# A nanobody against an EthD domain-containing protein: design review

The nanobody covers a mostly helical patch on a bacterial EthD domain-containing protein. Much of this surface is nonpolar, with leucine, methionine, proline, isoleucine and alanine side chains joined by two valines from a neighbouring strand. A glutamine and two arginines supply its polar part.

Target sequence: MIKISFLYPHSKGGKFDMDYYLQRHMPRAIALFGAHPGYRGVAVERGLGAGAPGSDPAFTVMCHFLFESVPDFVAAAKAAGNELQLDIPNYTDAVPVVQISEVLTIG

Starting nanobody sequence: EVQLVESGGGLVQPGGSLTLSCAASGFTFSSLGFAWYRQAPGKKRELVAFIYTSGRTIYMDSVKGRFTISRDNAKNSVYLQMNSLRAEDTAVYYCAALRQSIFRLSWGQGTLVTVSS

This is the structural model for those sequences.
Amino acid sequence: MIKISFLYPHSKGGKFDMDYYLQRHMPRAIALFGAHPGYRGVAVERGLGAGAPGSDPAFTVMCHFLFESVPDFVAAAKAAGNELQLDIPNYTDAVPVVQISEVLTIG
Amino acid sequence: EVQLVESGGGLVQPGGSLTLSCAASGFTFSSLGFAWYRQAPGKKRELVAFIYTSGRTIYMDSVKGRFTISRDNAKNSVYLQMNSLRAEDTAVYYCAALRQSIFRLSWGQGTLVTVSS
């Protein structure tokens, strides 16, 4: 199982429209990716802070998709990824950091 | 747990119309988004249409202007009105519900639509 993380860097004065993201962008993303049999789920996280008390988070929002394999994600992204990338300016001026990871343990 | 039952599939001639229905139960209907997917033999499953909890809709390009997704909160049902049907619309159609608060999909069993002269 693999995880694809979209990490939206925090910046002072940066914009992130959480209502649009949760109510418009994410349901659309799940509807598009959920067509693929290798899709396994998603977690969406709001940053609360960094390690120091009262400090700003490194990332305002994180989104983690789960897929059976990298080829499964590539196929889903080929079908849907352009549409989802074009939607990013509708909710943020941040450029997401994208990481693909192998899931070594499931809690 | 969300339970979904599709109906309304069948044989129809090219240019004809058909209405698919999806009855939902086991969860608060107004809190669900809904999608119709289709899978033709030997092809991958694809999103056809999606309807948000708000009633806003999304369609794949090949069905825009021909298909309409709708919801009836009083009847706990979702519909796909399919007009101007073509042979390439032949597929098993699946209803799916999205619990938008936790981003989880639940799937129906599918209903077959055959468009043939």

All structures and changes in binding described here are computed, with none measured at the bench. Residues are numbered sequentially along each chain, not by an antibody scheme.

In the starting model, the nanobody's CDR2 loop lies over target Arg24, Pro27, Arg28 and Ala31. Its CDR3 loop covers target Pro27 and Ile30 and reaches the strand residues Val42 and Val44, while framework side chains meet the stretch from target Ala31 to Ala35. Each step mutates the current lead, meaning the best design so far, and is judged against it. All mutations are in the nanobody.

## 1. Y52R, L98F and F103W

Combining Y52R in CDR2 with L98F and F103W in CDR3 gives a far poorer predicted binder. In the lead, Tyr52 hydrogen bonds to the backbone of target Arg24, Leu98 rests on target Pro27 and Ile30, and Phe103 sits among target Leu22, Met26, Pro27, Ile30, Val42 and Val44. The variant cannot be placed reliably. Charge repulsion at 52 and crowding in CDR3 are both plausible, but cannot be separated.

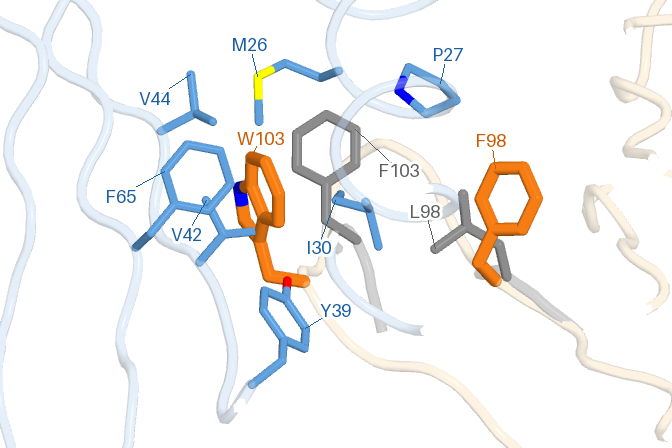
F103W and L98F laid onto the lead's pose, with old side chains in gray, new ones in orange and target residues, including Met26, Pro27, Ile30 and Val42, in blue. The close-ups each come from a single predicted structure, whose polar contacts are dashed; the text counts only contacts that most of the models share.

## 2. Y52E, L98I and Q100T

With Y52E, L98I and Q100T, the modelled interaction gets much weaker. All three original side chains touch target Pro27, and no dependable arrangement emerges once they are replaced. Glutamate might seem a good partner for target Arg24, but it lacks the flat ring that tyrosine lays against that arginine and the proline. The two CDR3 mutations could also contribute.

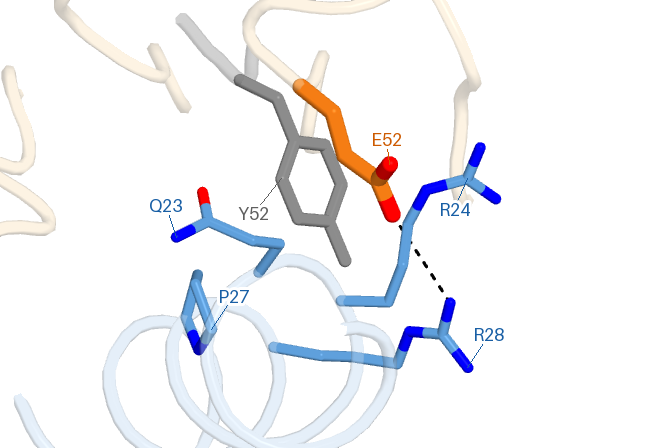
Y52E beside target Gln23, Arg24, Pro27 and Arg28.

## 3. G33P

The single CDR1 mutation G33P is predicted to be severely damaging. Nanobody Gly33 has no consistent contact with the target and the variant's placement is uncertain, so contacts do not explain the result. Proline restricts the backbone and removes an amide hydrogen, which may disturb the structure supporting the binding loops.

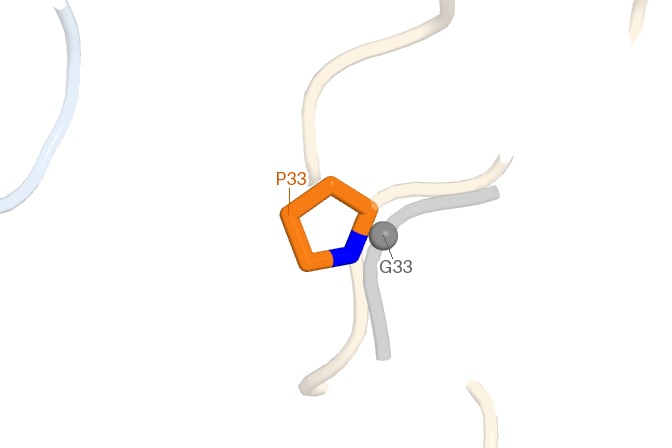
G33P in the nanobody, with no target residue near enough to be drawn.

## 4. Y52R, R56T and Q100L

The variant carrying Y52R, R56T and Q100L comes out far behind in the prediction. In the lead, CDR2 Arg56 lies against target Arg24, bringing like charges together. Threonine removes that charge, but arginine at 52 adds one nearby and replaces the tyrosine ring, while Q100L alters a contact with target Pro27. Without a trustworthy model of this complex, the share of each mutation is unknown.

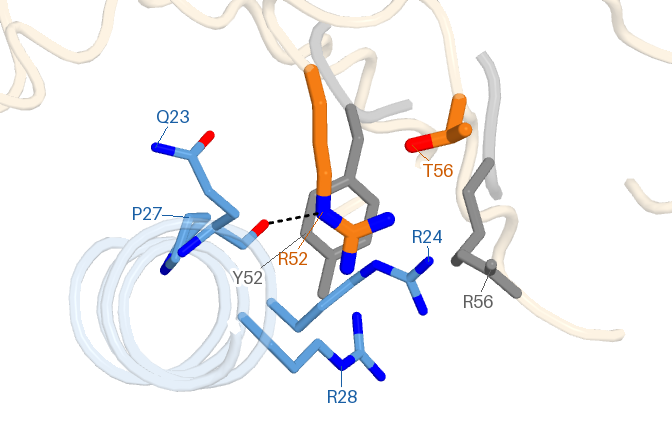
Y52R and R56T with target Gln23, Arg24, Pro27 and Arg28.

## 5. Y52T, Q100Y and L105D

Y52T, Q100Y and L105D together weaken the modelled interaction sharply. Besides changing two neighbours of target Pro27, this step replaces CDR3 Leu105, which lies against target Ile30 and Gly34. The new contacts cannot be determined. An aspartate on that nonpolar surface would probably shed water without finding a charged partner, although losing Tyr52 could matter as much.

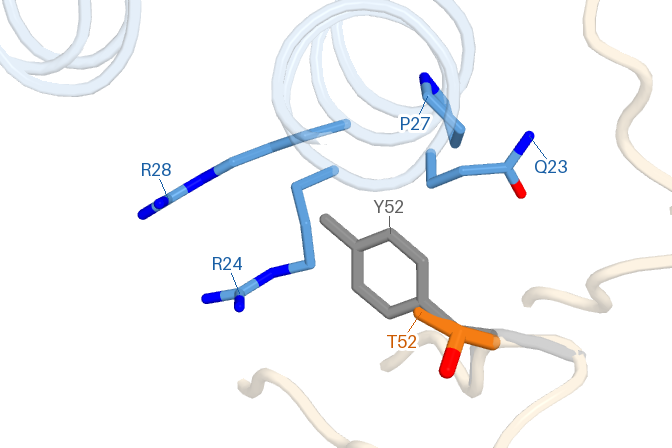
Y52T laid onto the lead's pose, near target Gln23, Arg24, Pro27 and Arg28.

## 6. Y52S

Y52S alone makes a much poorer predicted binder. Serine keeps a hydroxyl but is probably too short to reproduce the tyrosine's hydrogen bond to the target Arg24 backbone, and it has no ring to cover Arg24 and Pro27. The nanobody no longer settles into a reliable position. This step isolates position 52, and suggests that losing the tyrosine could by itself account for steps 1, 2, 4 and 5.

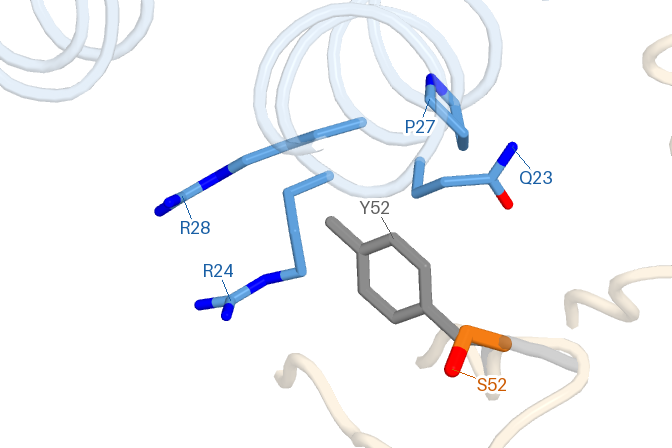
Y52S superimposed on the lead's pose, with target Gln23, Arg24, Pro27 and Arg28.

## 7. Y52P, L98G and L105Y

The combination of Y52P, L98G and L105Y is predicted to be highly damaging. Proline removes the Tyr52 ring, glycine removes the side chain covering target Pro27 and Ile30, and tyrosine adds bulk by target Ile30 and Gly34. No credible complex results. The lost packing is a likely cause, so little can be concluded here about tyrosine at 105.

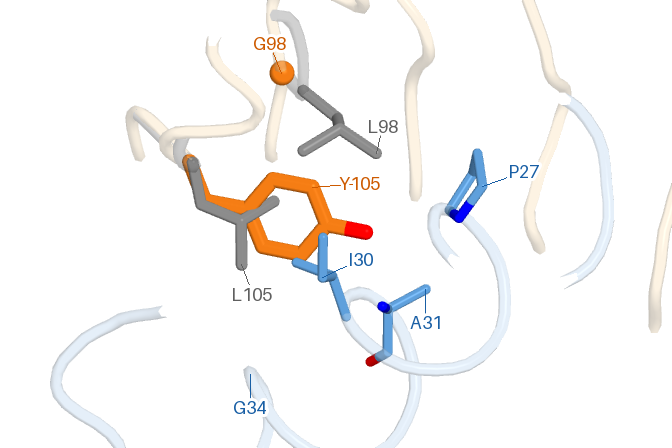
L105Y and L98G laid onto the lead's pose, with target Pro27, Ile30, Ala31 and Gly34.

## 8. R56Y, L98V and F103R

R56Y, L98V and F103R leave the design far behind in the prediction. Tyr52 is intact this time, yet the binding geometry is again unresolved. Arginine at 103 would bring a charge into the nonpolar patch that phenylalanine occupies, and valine at 98 has less reach toward target Pro27 and Ile30. Either could mask whatever replacing Arg56 does.

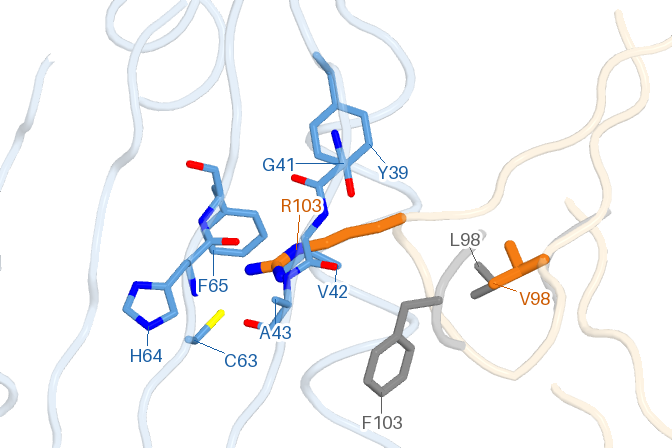
F103R and L98V overlaid on the lead's pose, with target residues including Tyr39, Val42 and Phe65.

## 9. L98V, Q100G and F103Y

When L98V, Q100G and F103Y are made together, the modelled interaction becomes far weaker. The original residues all meet target Pro27, and their replacements cannot be located with confidence. Tyrosine may push a hydroxyl into nonpolar surroundings, valine may leave a gap, and glycine may loosen the loop. No cause is isolated, but CDR3 mutations alone can evidently undo the predicted complex. The starting design is still the current lead.

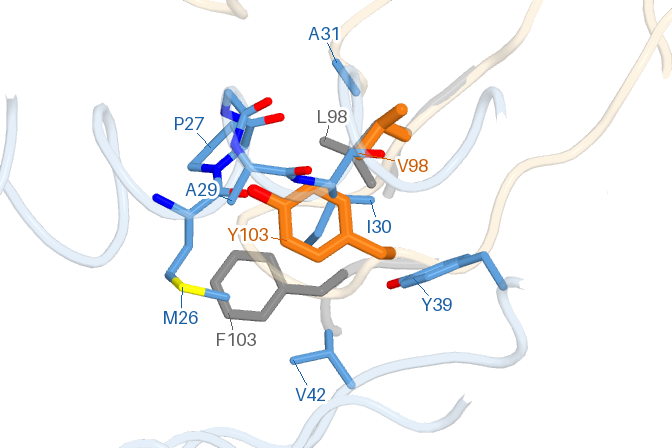
F103Y and L98V laid onto the lead's pose, with target residues including Met26, Pro27, Ile30 and Val42.

## 10. R56G

R56G yields a far better predicted binder and becomes the current lead. Nanobody Arg56 sits against the like-charged target Arg24, whereas glycine makes no lasting contact. Elsewhere, Gln100 gains a hydrogen bond to target Gln23, and Phe103 loses its contact with target Pro27.

Relief of charge repulsion is the likeliest explanation: a side chain can touch the target and still cost more than it contributes. Steps 4 and 8 also remove this arginine, but their accompanying mutations presumably outweigh any benefit.

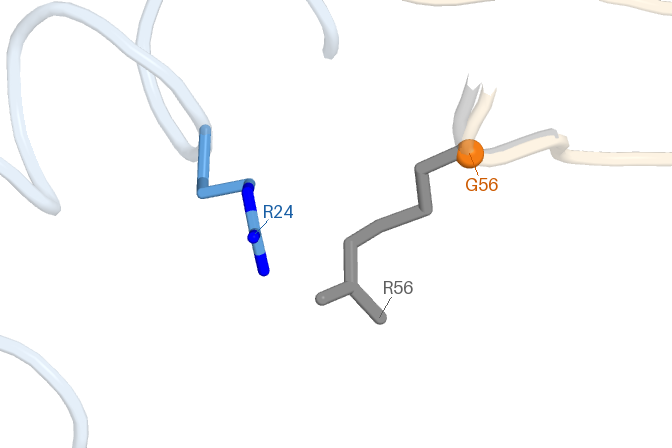
R56G opposite target Arg24.

## 11. L105H

Added to the lead carrying R56G, L105H is predicted to be very damaging. Leucine covers target Ile30 and Gly34, while the histidine variant has no well-defined position on the target. Glycine leaves a helix surface open to close approach, and an aliphatic side chain probably fits this spot better than a rigid, more polar ring.

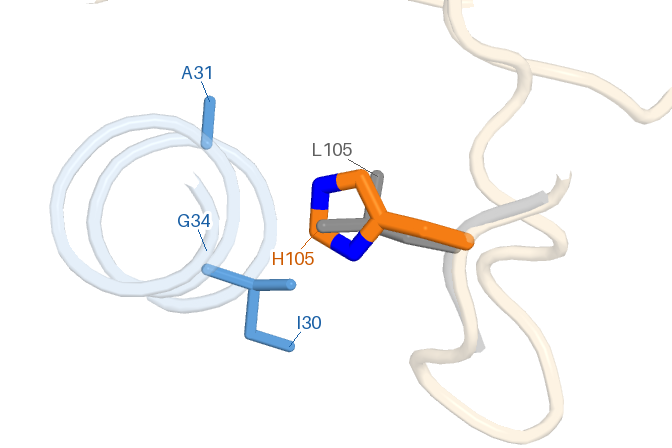
L105H next to target Ile30, Ala31 and Gly34.

## 12. S54D, Q100V and F103L

S54D, Q100V and F103L come out ahead in the prediction, and all three join R56G in the current lead. In CDR2, Ser54 has no regular target contact, but Asp54 forms a salt bridge with target Arg24. Val100 gives up the glutamine's hydrogen bonds to target Gln23 and the Leu22 backbone, and only grazes those residues and Pro27. Leu103 keeps target Met26, Ile30 and Val42 and picks up Pro27, but does not reach Leu22 or Val44.

In the framework, Arg45 now meets target Ala35, while Tyr37 loses its packing against target Ala31 and Trp107 leaves target Gly34. The salt bridge is an appealing explanation for the gain, but it is not tested alone.

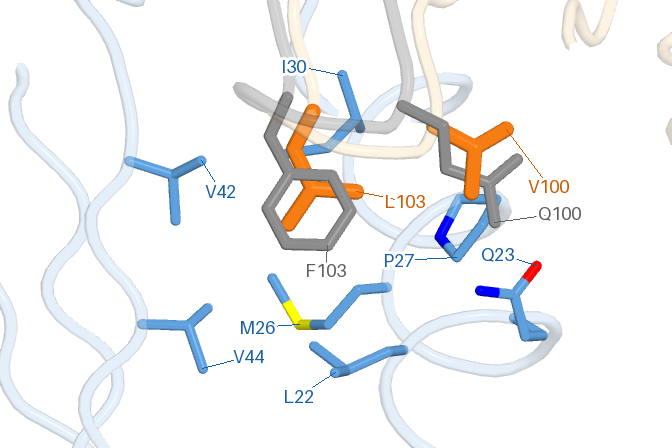
F103L and Q100V with target Leu22, Gln23, Met26, Pro27, Ile30, Val42 and Val44.

## 13. L105Y

With L105Y the modelled interaction gets weaker, so the lead keeps its leucine. Tyrosine still touches target Ile30 but trades Gly34 for Ala31. Nanobody Arg45 also shifts, exchanging its contact with target Ala35 for a hydrogen bond to the Gly34 backbone. As with histidine, a ring seems to suit this site less well than leucine does, and a new hydrogen bond nearby does not make up the difference.

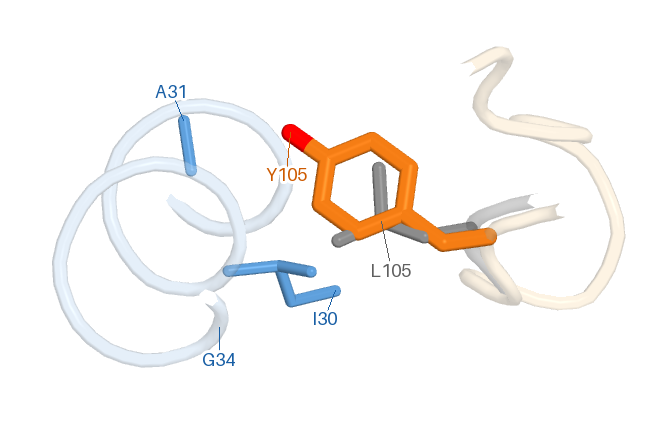
L105Y against target Ile30, Ala31 and Gly34.

## 14. L103F

Restoring phenylalanine through L103F is predicted to be tolerated, with essentially no change, and the lead retains Leu103. The ring adds target Leu22 and Val44 to the leucine's contacts. Nanobody Tyr37 and Trp107 regain their packing against target Ala31 and Gly34 respectively, and Arg45 swaps packing against target Ala35 for a hydrogen bond to its backbone.

Broader contact therefore need not improve predicted binding. The result also suggests that the gain in step 12 comes from S54D, Q100V or both.

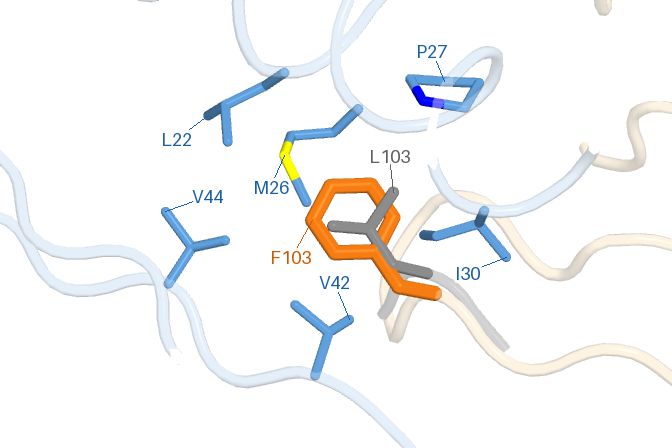
L103F among target Leu22, Met26, Pro27, Ile30, Val42 and Val44.

## 15. G56D

G56D comes out about level in the prediction and is not carried forward. Glycine only brushes target Arg24, whereas aspartate lies against it and forms a salt bridge. Nanobody Tyr37 and Trp107 recover the same packing as in step 14, Arg45 hydrogen bonds to the target Ala35 backbone, and Leu103 loses target Pro27. With nanobody Asp54 already paired to the arginine, a second acid may earn only enough to offset its loss of water and its proximity to the first.

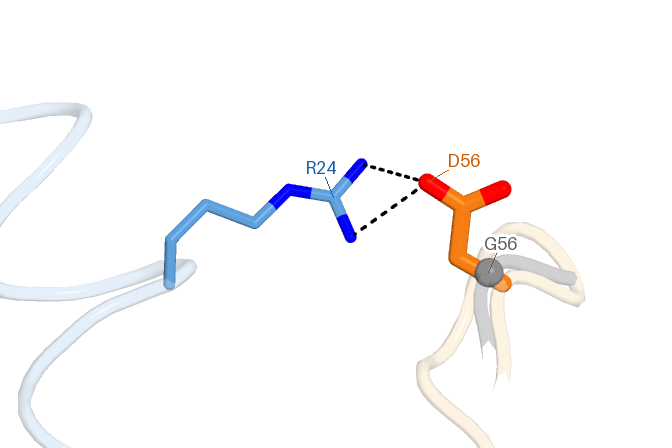
G56D beside target Arg24.

## 16. L98M, V100N and L103E

L98M, V100N and L103E produce a far poorer predicted binder, and the lead stands. Met98 preserves the contacts with target Pro27 and Ile30, and Asn100 loses only marginal ones. Glu103, however, gives up target Met26, Pro27 and Val42 and scarcely reaches Ile30. Nanobody Tyr37 regains its packing against target Ala31. The contacts point to the charge at 103 as the main problem, though that mutation is not isolated.

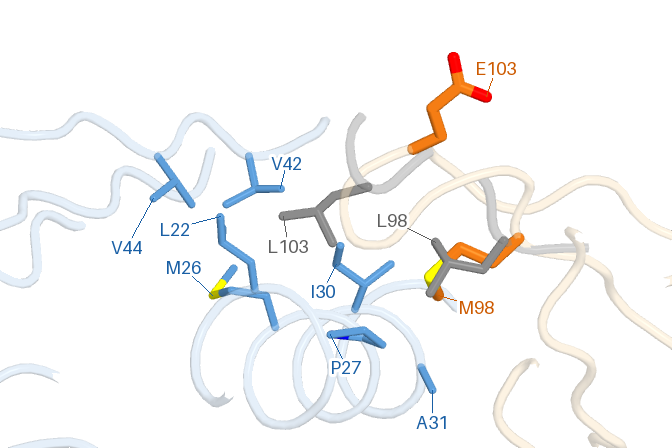
L103E and L98M with target residues including Met26, Pro27, Ile30 and Val42.

## The best design and what the target wants

The best design in the series is the lead from step 12, carrying S54D, R56G, Q100V and F103L. It is a far better predicted binder than the start, and its interface is modelled with confidence.

Final nanobody sequence: EVQLVESGGGLVQPGGSLTLSCAASGFTFSSLGFAWYRQAPGKKRELVAFIYTDGGTIYMDSVKGRFTISRDNAKNSVYLQMNSLRAEDTAVYYCAALRVSILRLSWGQGTLVTVSS

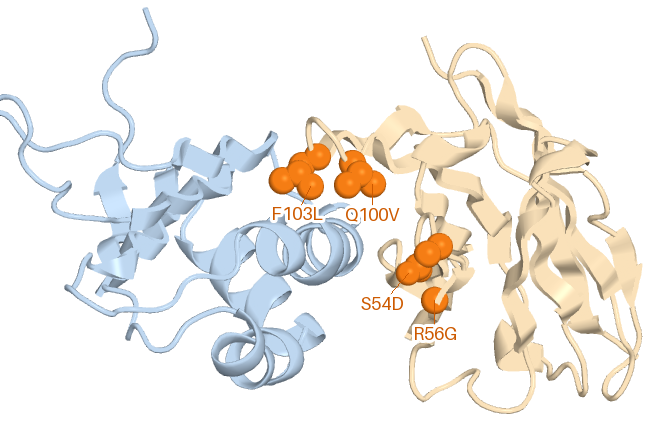
The whole final complex, with the target in pale blue, the nanobody in pale orange and the side chains that differ from the start as orange spheres.

Around target Arg24, the predictions favor tyrosine at nanobody position 52, where it supplies both a hydrogen bond to the target backbone and a ring against Pro27. They also favor removing the positive charge at 56. Aspartate at 54 pairs with the target arginine and belongs to an improved combination; once it is present, glycine and aspartate do about equally well at 56.

Over target Met26, Pro27, Ile30, Gly34 and Val42, the predictions favor nonpolar CDR3 side chains: leucine or phenylalanine at 103, and leucine at 105. Leucine is the safest choice at 98, although its alternatives appear only alongside other mutations. Valine at 100 makes little contact, so the glutamine's hydrogen bonds appear dispensable.

The rest of the final interface is untested by mutation. Nanobody Phe50 covers target Pro27 and Ala31, Ile58 meets target Arg28, and framework Tyr37, Arg45, Leu47, Met60 and Trp107 together cover target Ala31, Leu32 and Ala35.

The predictions argue against replacing Tyr52, placing arginine at 56 or proline at 33, and using histidine or tyrosine at 105. On the weaker evidence of combined mutations, they also disfavor charges at 103 or 105, and rings larger or more polar than phenylalanine at 103.